Client: The target is a DUF47 family protein from Actinomycetota.

Target sequence: MGIRDFIHFLEEHQDRLKRSQSLSDEEREETLREAETMVGMADAAIRELESVIVNRRLNLPEEHAVRFAQDVFLYLREEEEKIKEALREPAPRDAAEGPL

Starting nanobody: QVQLQESGGGLVQAGGSLRLSCAASGSIADVKFATWYRQAPGKQREWVATMLREGSKFYASSVEGRFTLSRDNAKNTVYLQMNSLKPEDTAVYYCNLKKDGRSYWGQGTQVTVSS

Computed backbone of the complex, before any changes:
């Protein structure tokens, strides 16, 4: 599984978030579970890449490439955390706006 | 319409091992994600491990090196081998399979690790 697959899932979750007021409770819970799983997999990938840095004798370009990949997974992880936070909070429409 | 049945939980002493099974009523060869979660009393559900269709495996840091995912497509079953169990591993373990844009859940299996 590569970075492209993570981006695809993040985009799907971002699309669902745009429709969050129309999501069923089941769809919201499913999206939260999937985002939690993507965060977990990104964390695991970051740890594996750190192990490569620590346990392998990498030259400078190789170490830079591995750290760049870690930064990409960290970005994807943080975006999925934002999805989780947004879905756990009430939609902005629960503000005290009167009927039309 | 995939039905899942989890099994293999039970009571074990710390340092022991258990193997959880998640048996599906249909093919799992095209399952995109096979995931184990756990929930201990009074705590939020926790991601444990995920296996992708191509066989890549990911583990939470709390279980890495102790737990191992595997599957047997001929038996439509995903396994979680749990070694070096700790009291902190005590929880209900849930299997989730994502297939064809749908998620399927088992009922959970209790794992209790005594000190």
């Amino acid at each position: 599984m590569g970075i492209r697959d993570f981006i695809h899932f993040l985009e799907e979750h971002q699309d669902r978030l745009k429709r969050s007021q129309s999501l069923s409770d089941e769809e919201r819970e499913e999206t939260l579970r999937e985002a939690e799983t993507m965060v977990g997999m990104a964390d695991a990938a970051i740890r594996e890449l750190e192990s490569v840095i620590v346990n392998r004798r990498l030259n400078l370009p190789e170490e830079h490439a591995v750290r760049f990949a870690q930064d990409v997974f960290l970005y994807l992880r943080e975006e999925e955390e934002k999805i989780k936070e947004a879905l756990r909070e009430p939609a902005p429409r629960d503000a005290a706006e009167g009927p039309l | 319409q995939v039905q899942l049945q989890e099994s293999g939980g039970g009571l074990v002493q710390a340092g022991g091992s258990l193997r959880l099974s998640c048996a599906a009523s249909g093919s799992i060869a095209d399952v995109k994600f096979a995931t184990w979660y756990r929930q201990a009393p009074g705590k939020q559900r926790e991601w444990v491990a995920t296996m992708l269709r191509e066989g890549s495996k990911f583990y939470a840091s709390s279980v890495e090196g102790r737990f191992t995912l595997s599957r047997d497509n001929a038996k439509n079953t995903v396994y979680l081998q749990m070694n070096s169990l700790k009291p902190e591993d005590t929880a209900v373990y849930y299997c989730n399979l994502k297939k064809d844009g749908r998620s399927y859940w088992g009922q959970g299996t209790q794992v209790t690790v005594s000190s």

Consultant: Every structure and binding outcome here is predicted, with nothing measured.

Client: Numbering each chain sequentially, what does mutating the binder's tyrosine 59 to aspartate do?

Consultant: It comes out about level in the prediction, so the starting design remains the current lead. This CDR2 residue hydrogen-bonds to target Arg47 through its backbone. Aspartate keeps that bond and adds a salt bridge to the same arginine, but the charge pairing brings no evident benefit.

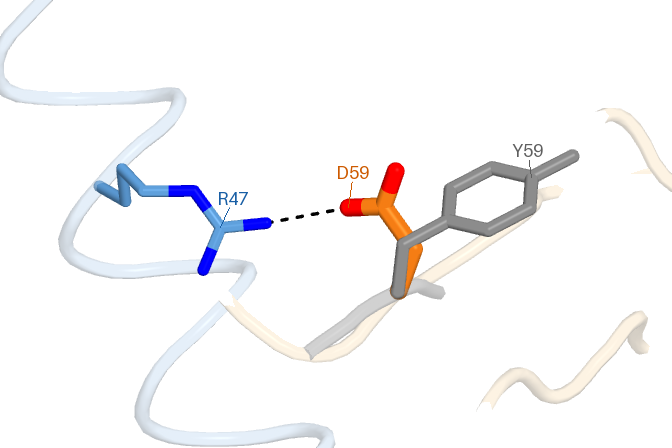
Tyrosine 59 to aspartate beside target Arg47, with the old side chain gray, the new one orange and the target blue. Each close-up shows one of several predicted models, with close polar atoms joined by dashes; the description keeps to bonds found in a majority of the models.

Client: And arginine 102 to leucine, in CDR3?

Consultant: The prediction hardly moves, and arginine stays. It only grazes target Glu30, and leucine finds no lasting partner, suggesting that this side chain contributes little.

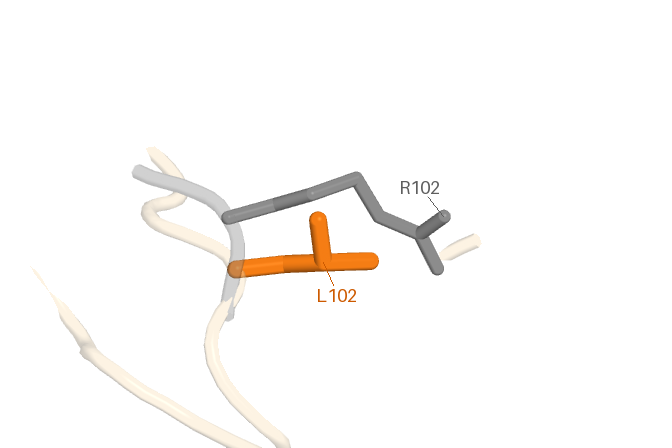
Arginine 102 to leucine, with no target residue near enough to draw.

Client: What about glycine 101 to glutamate, next door?

Consultant: That comes out ahead in the prediction and becomes the current lead. Glycine brushes target Glu30, whereas glutamate sits near target Glu12, a like charge that would ordinarily repel it. Elsewhere, binder Glu54 settles against target Met1, and binder Thr50 loses touch with target Thr37. These contacts don't readily explain the gain.

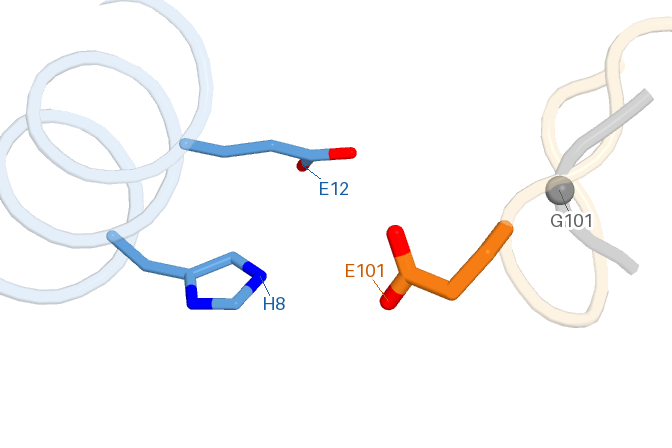
Glycine 101 to glutamate, with target His8 and Glu12.

Client: How does serine 56 to aspartate fare?

Consultant: It roughly ties with the current lead and isn't kept. In CDR2, serine scarcely reaches target Met1, while aspartate rests against it and hydrogen-bonds to its backbone. Chain ends are often mobile, which may make such contacts worth little.

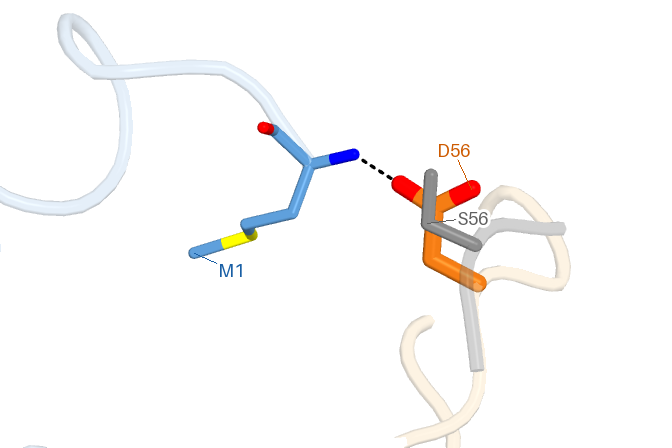
Serine 56 to aspartate, with target Met1.

Client: Staying in CDR2, what about phenylalanine 58 to isoleucine?

Consultant: This step falls far behind in the prediction, so phenylalanine stays. Its ring lies against Met41 and Ala44 on a target helix, and with isoleucine the binder can't be placed reliably. That nonpolar patch probably suits a broad, flat ring better than a smaller, branched side chain.

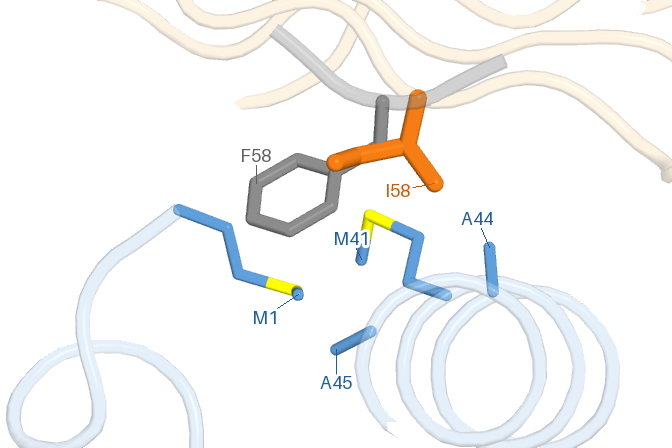
Phenylalanine 58 to isoleucine, with target Met1, Met41, Ala44 and Ala45.

Client: Over in CDR1, what does lysine 32 to tryptophan give?

Consultant: It comes out behind and is dropped. In the current lead, lysine only skims target His8 and Phe9. Tryptophan does press against Phe9, while binder Glu54 loses its packing with target Met1. Added aromatic contact apparently doesn't make up for replacing lysine.

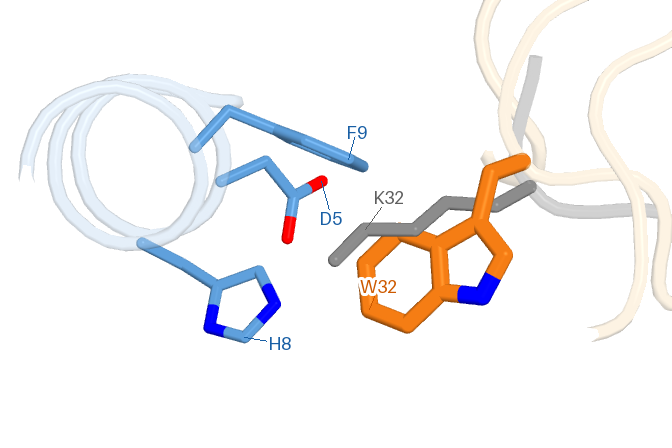
Lysine 32 to tryptophan, with target Asp5, His8 and Phe9.

Client: And threonine 50 to asparagine?

Consultant: The prediction puts it far behind, and threonine is retained. This CDR2 residue sits against target Met41. Asparagine touches both that methionine and target Thr37, but its polar amide may suit the greasy surroundings less than threonine's methyl group does. Binder Glu64 also ends up near the like charge of target Glu48, and binder Glu54 no longer rests on target Met1.

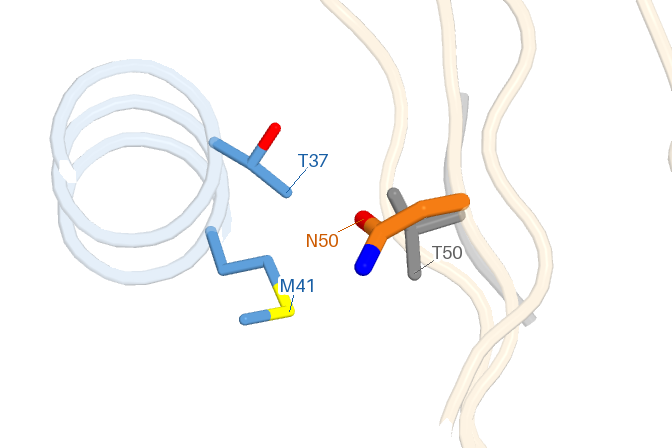
Threonine 50 to asparagine, with target Thr37 and Met41.

Client: What happens with lysine 32 to leucine?

Consultant: It lands far behind the current lead, so lysine stays. Lysine's light contact with target His8 and Phe9 gives way to a complex too uncertain to interpret. With tryptophan also behind, this position seems to prefer a charged, flexible side chain to a hydrophobic one.

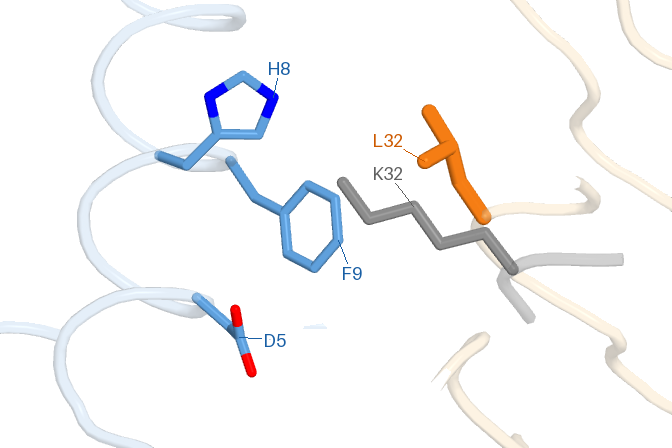
Lysine 32 to leucine, with target Asp5, His8 and Phe9.

Client: How about glutamate 101 to asparagine?

Consultant: Asparagine comes out behind, and glutamate carries on. The mutation removes the like-charge pairing with target Glu12 and leaves a faint touch on target Glu30. Binder Glu54 loses its packing on target Met1, and binder Glu64 nears target Glu48, so the cost may be indirect.

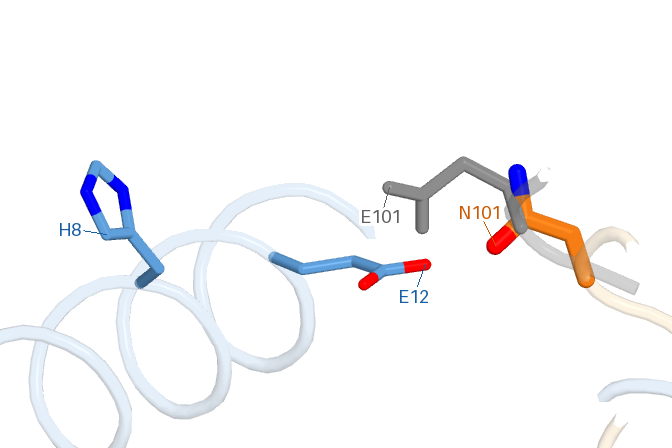
Glutamate 101 to asparagine, with target His8 and Glu12.

Client: Also in CDR3, what does serine 103 to asparagine do?

Consultant: It moves ahead in the prediction and takes over as the current lead. Serine hydrogen-bonds to target Glu30, while asparagine bonds to Glu30, Arg33 and Glu34 along that helix. An amide both donates and accepts hydrogen bonds, which plausibly suits this patch of mixed charge. Binder Tyr37 also gains a hydrogen bond to target Arg33, though binder Lys98 gives up its salt bridge with target Glu30.

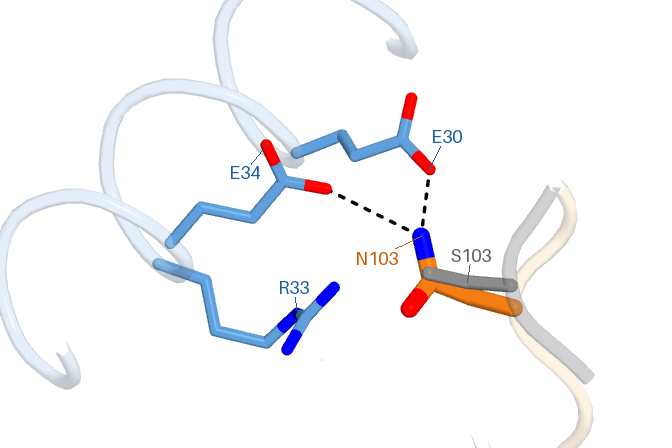
Serine 103 to asparagine, with target Glu30, Arg33 and Glu34.

Client: And asparagine 103 to lysine?

Consultant: That drops far behind, so asparagine stays. In place of the bonds to target Glu30, Arg33 and Glu34, there is no dependable arrangement to inspect. Lysine could pair with the glutamates, but it is longer, can't accept hydrogen bonds and may be repelled by the arginine.

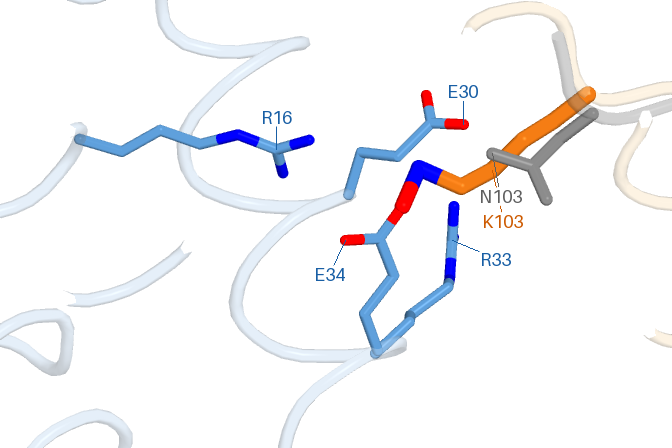
Asparagine 103 to lysine, with target Arg16, Glu30, Arg33 and Glu34.

Client: Where does tyrosine 59 to glutamine come out?

Consultant: About even with the current lead, which keeps its tyrosine. The backbone hydrogen bond to target Arg47 persists, as it does with aspartate, probably explaining why the side chain matters so little.

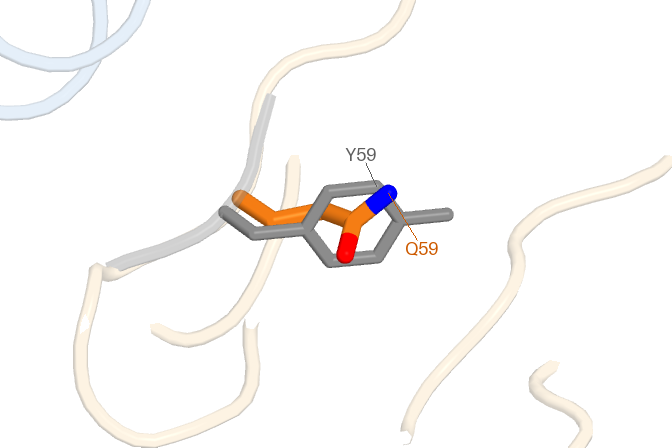
Tyrosine 59 to glutamine, with no target residue close enough to show.

Client: What about lysine 98 to isoleucine, in CDR3?

Consultant: It comes out far behind in the prediction and is discarded. Lysine lies against target Phe9 and forms a salt bridge with target Glu34, despite the target's Arg16 nearby. Isoleucine touches Glu34 but can't balance its charge, a likely cost. The binder also shifts, with its Tyr37 losing contacts to target Arg33 and its Trp47 leaving target Thr37.

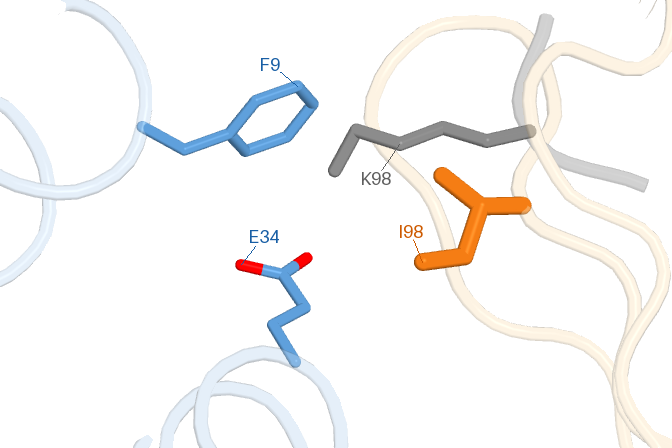
Lysine 98 to isoleucine, with target Phe9 and Glu34.

Client: How does asparagine 103 to glycine compare?

Consultant: It trails by a wide margin, leaving the current lead unchanged. Glycine offers a backbone hydrogen bond to target Glu30, but the bonds to target Arg33 and Glu34 disappear, as does one from binder Tyr37 to that arginine. Binder Lys98 regains its salt bridge with target Glu30, apparently too little to replace the amide's network.

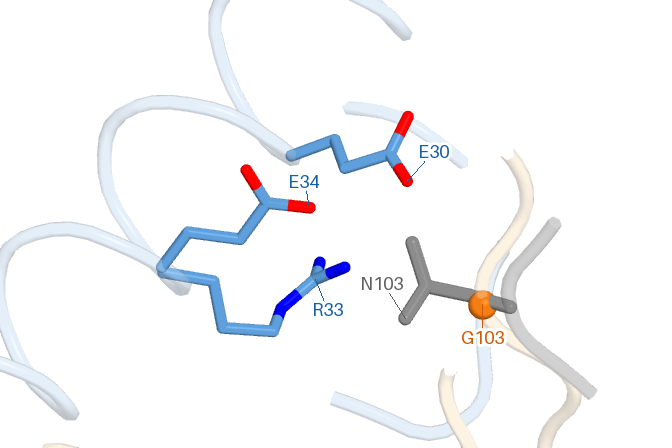
Asparagine 103 to glycine, with target Glu30, Arg33 and Glu34.

Client: And glutamate 101 to tyrosine?

Consultant: The prediction places it behind, so glutamate remains. Tyrosine avoids the like charge of target Glu12 but makes no stable target contact, while binder Asn103 gains packing against target Glu30. Glutamate thus outdoes glycine, asparagine and tyrosine, for reasons the contacts leave unclear.

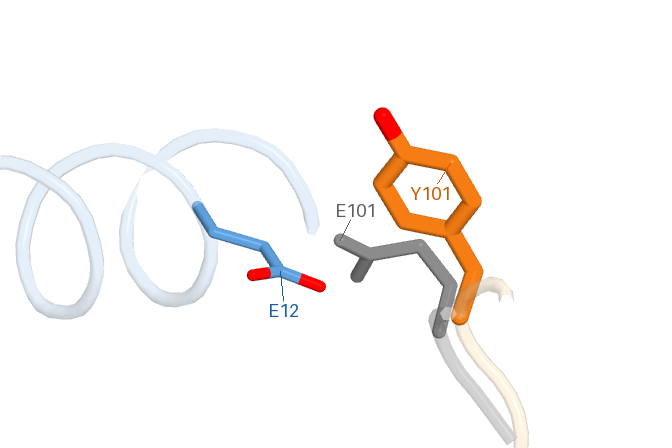
Glutamate 101 to tyrosine, with target Glu12.

Client: In CDR1, what does phenylalanine 33 to threonine do?

Consultant: This step comes out far ahead in the prediction and becomes the current lead. Phenylalanine contacts target Phe9, Met38 and Met41, and threonine keeps only Phe9. However, binder Lys32 gains a salt bridge with target Glu12, and binder Phe58 now meets target Phe6. The smaller side chain may let the surrounding surfaces fit better, even though binder Arg45 approaches the like-charged target Arg33.

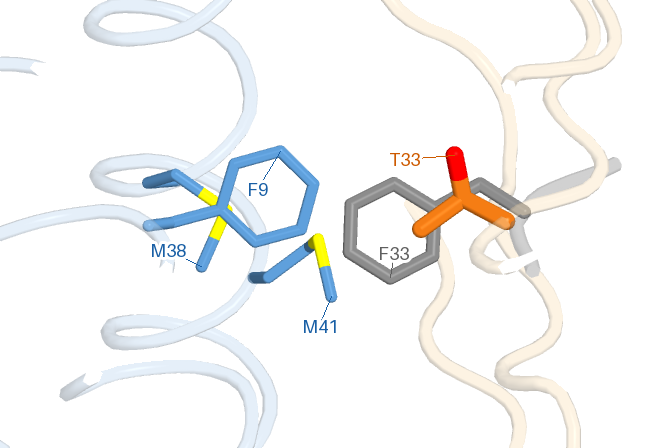
Phenylalanine 33 to threonine, with target Phe9, Met38 and Met41.

Client: Which design is best overall?

Consultant: The one combining glycine 101 to glutamate, serine 103 to asparagine and phenylalanine 33 to threonine. It comes out far ahead of the start, with a confidently predicted interface.

Its sequence is: QVQLQESGGGLVQAGGSLRLSCAASGSIADVKTATWYRQAPGKQREWVATMLREGSKFYASSVEGRFTLSRDNAKNTVYLQMNSLKPEDTAVYYCNLKKDERNYWGQGTQVTVSS

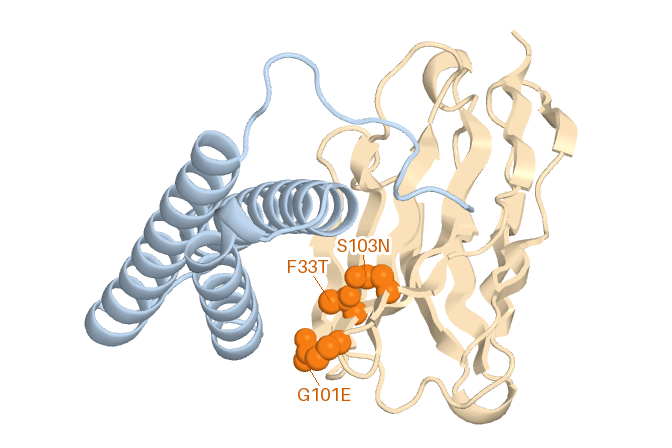
The final complex, with the target pale blue, the binder pale orange and the mutated side chains as orange spheres.

Client: So what does this target want from a binder?

Consultant: The predictions favor nonpolar contact around target Met41 and Ala44, from an aromatic ring at binder position 58 and a compact threonine at 50. The binder's framework residues Tyr37, Trp47 and Trp105 also line that helix, and its Glu64 pairs with target Arg47, though no step tests them.

At the target's charged patches, they favor asparagine at binder position 103, bonding to target Glu30, Arg33 and Glu34, and lysines at 32 and 98. Both lysines end up paired with target Glu12, and Lys98 with target Glu34 too. They also prefer threonine to bulky phenylalanine at binder position 33 and, less explicably, glutamate at 101. Binder positions 56, 59 and 102 are indifferent to the mutations tried.

What the predictions disfavor in the binder is a hydrophobic replacement for either lysine, isoleucine at 58, asparagine at 50, and lysine or glycine at 103.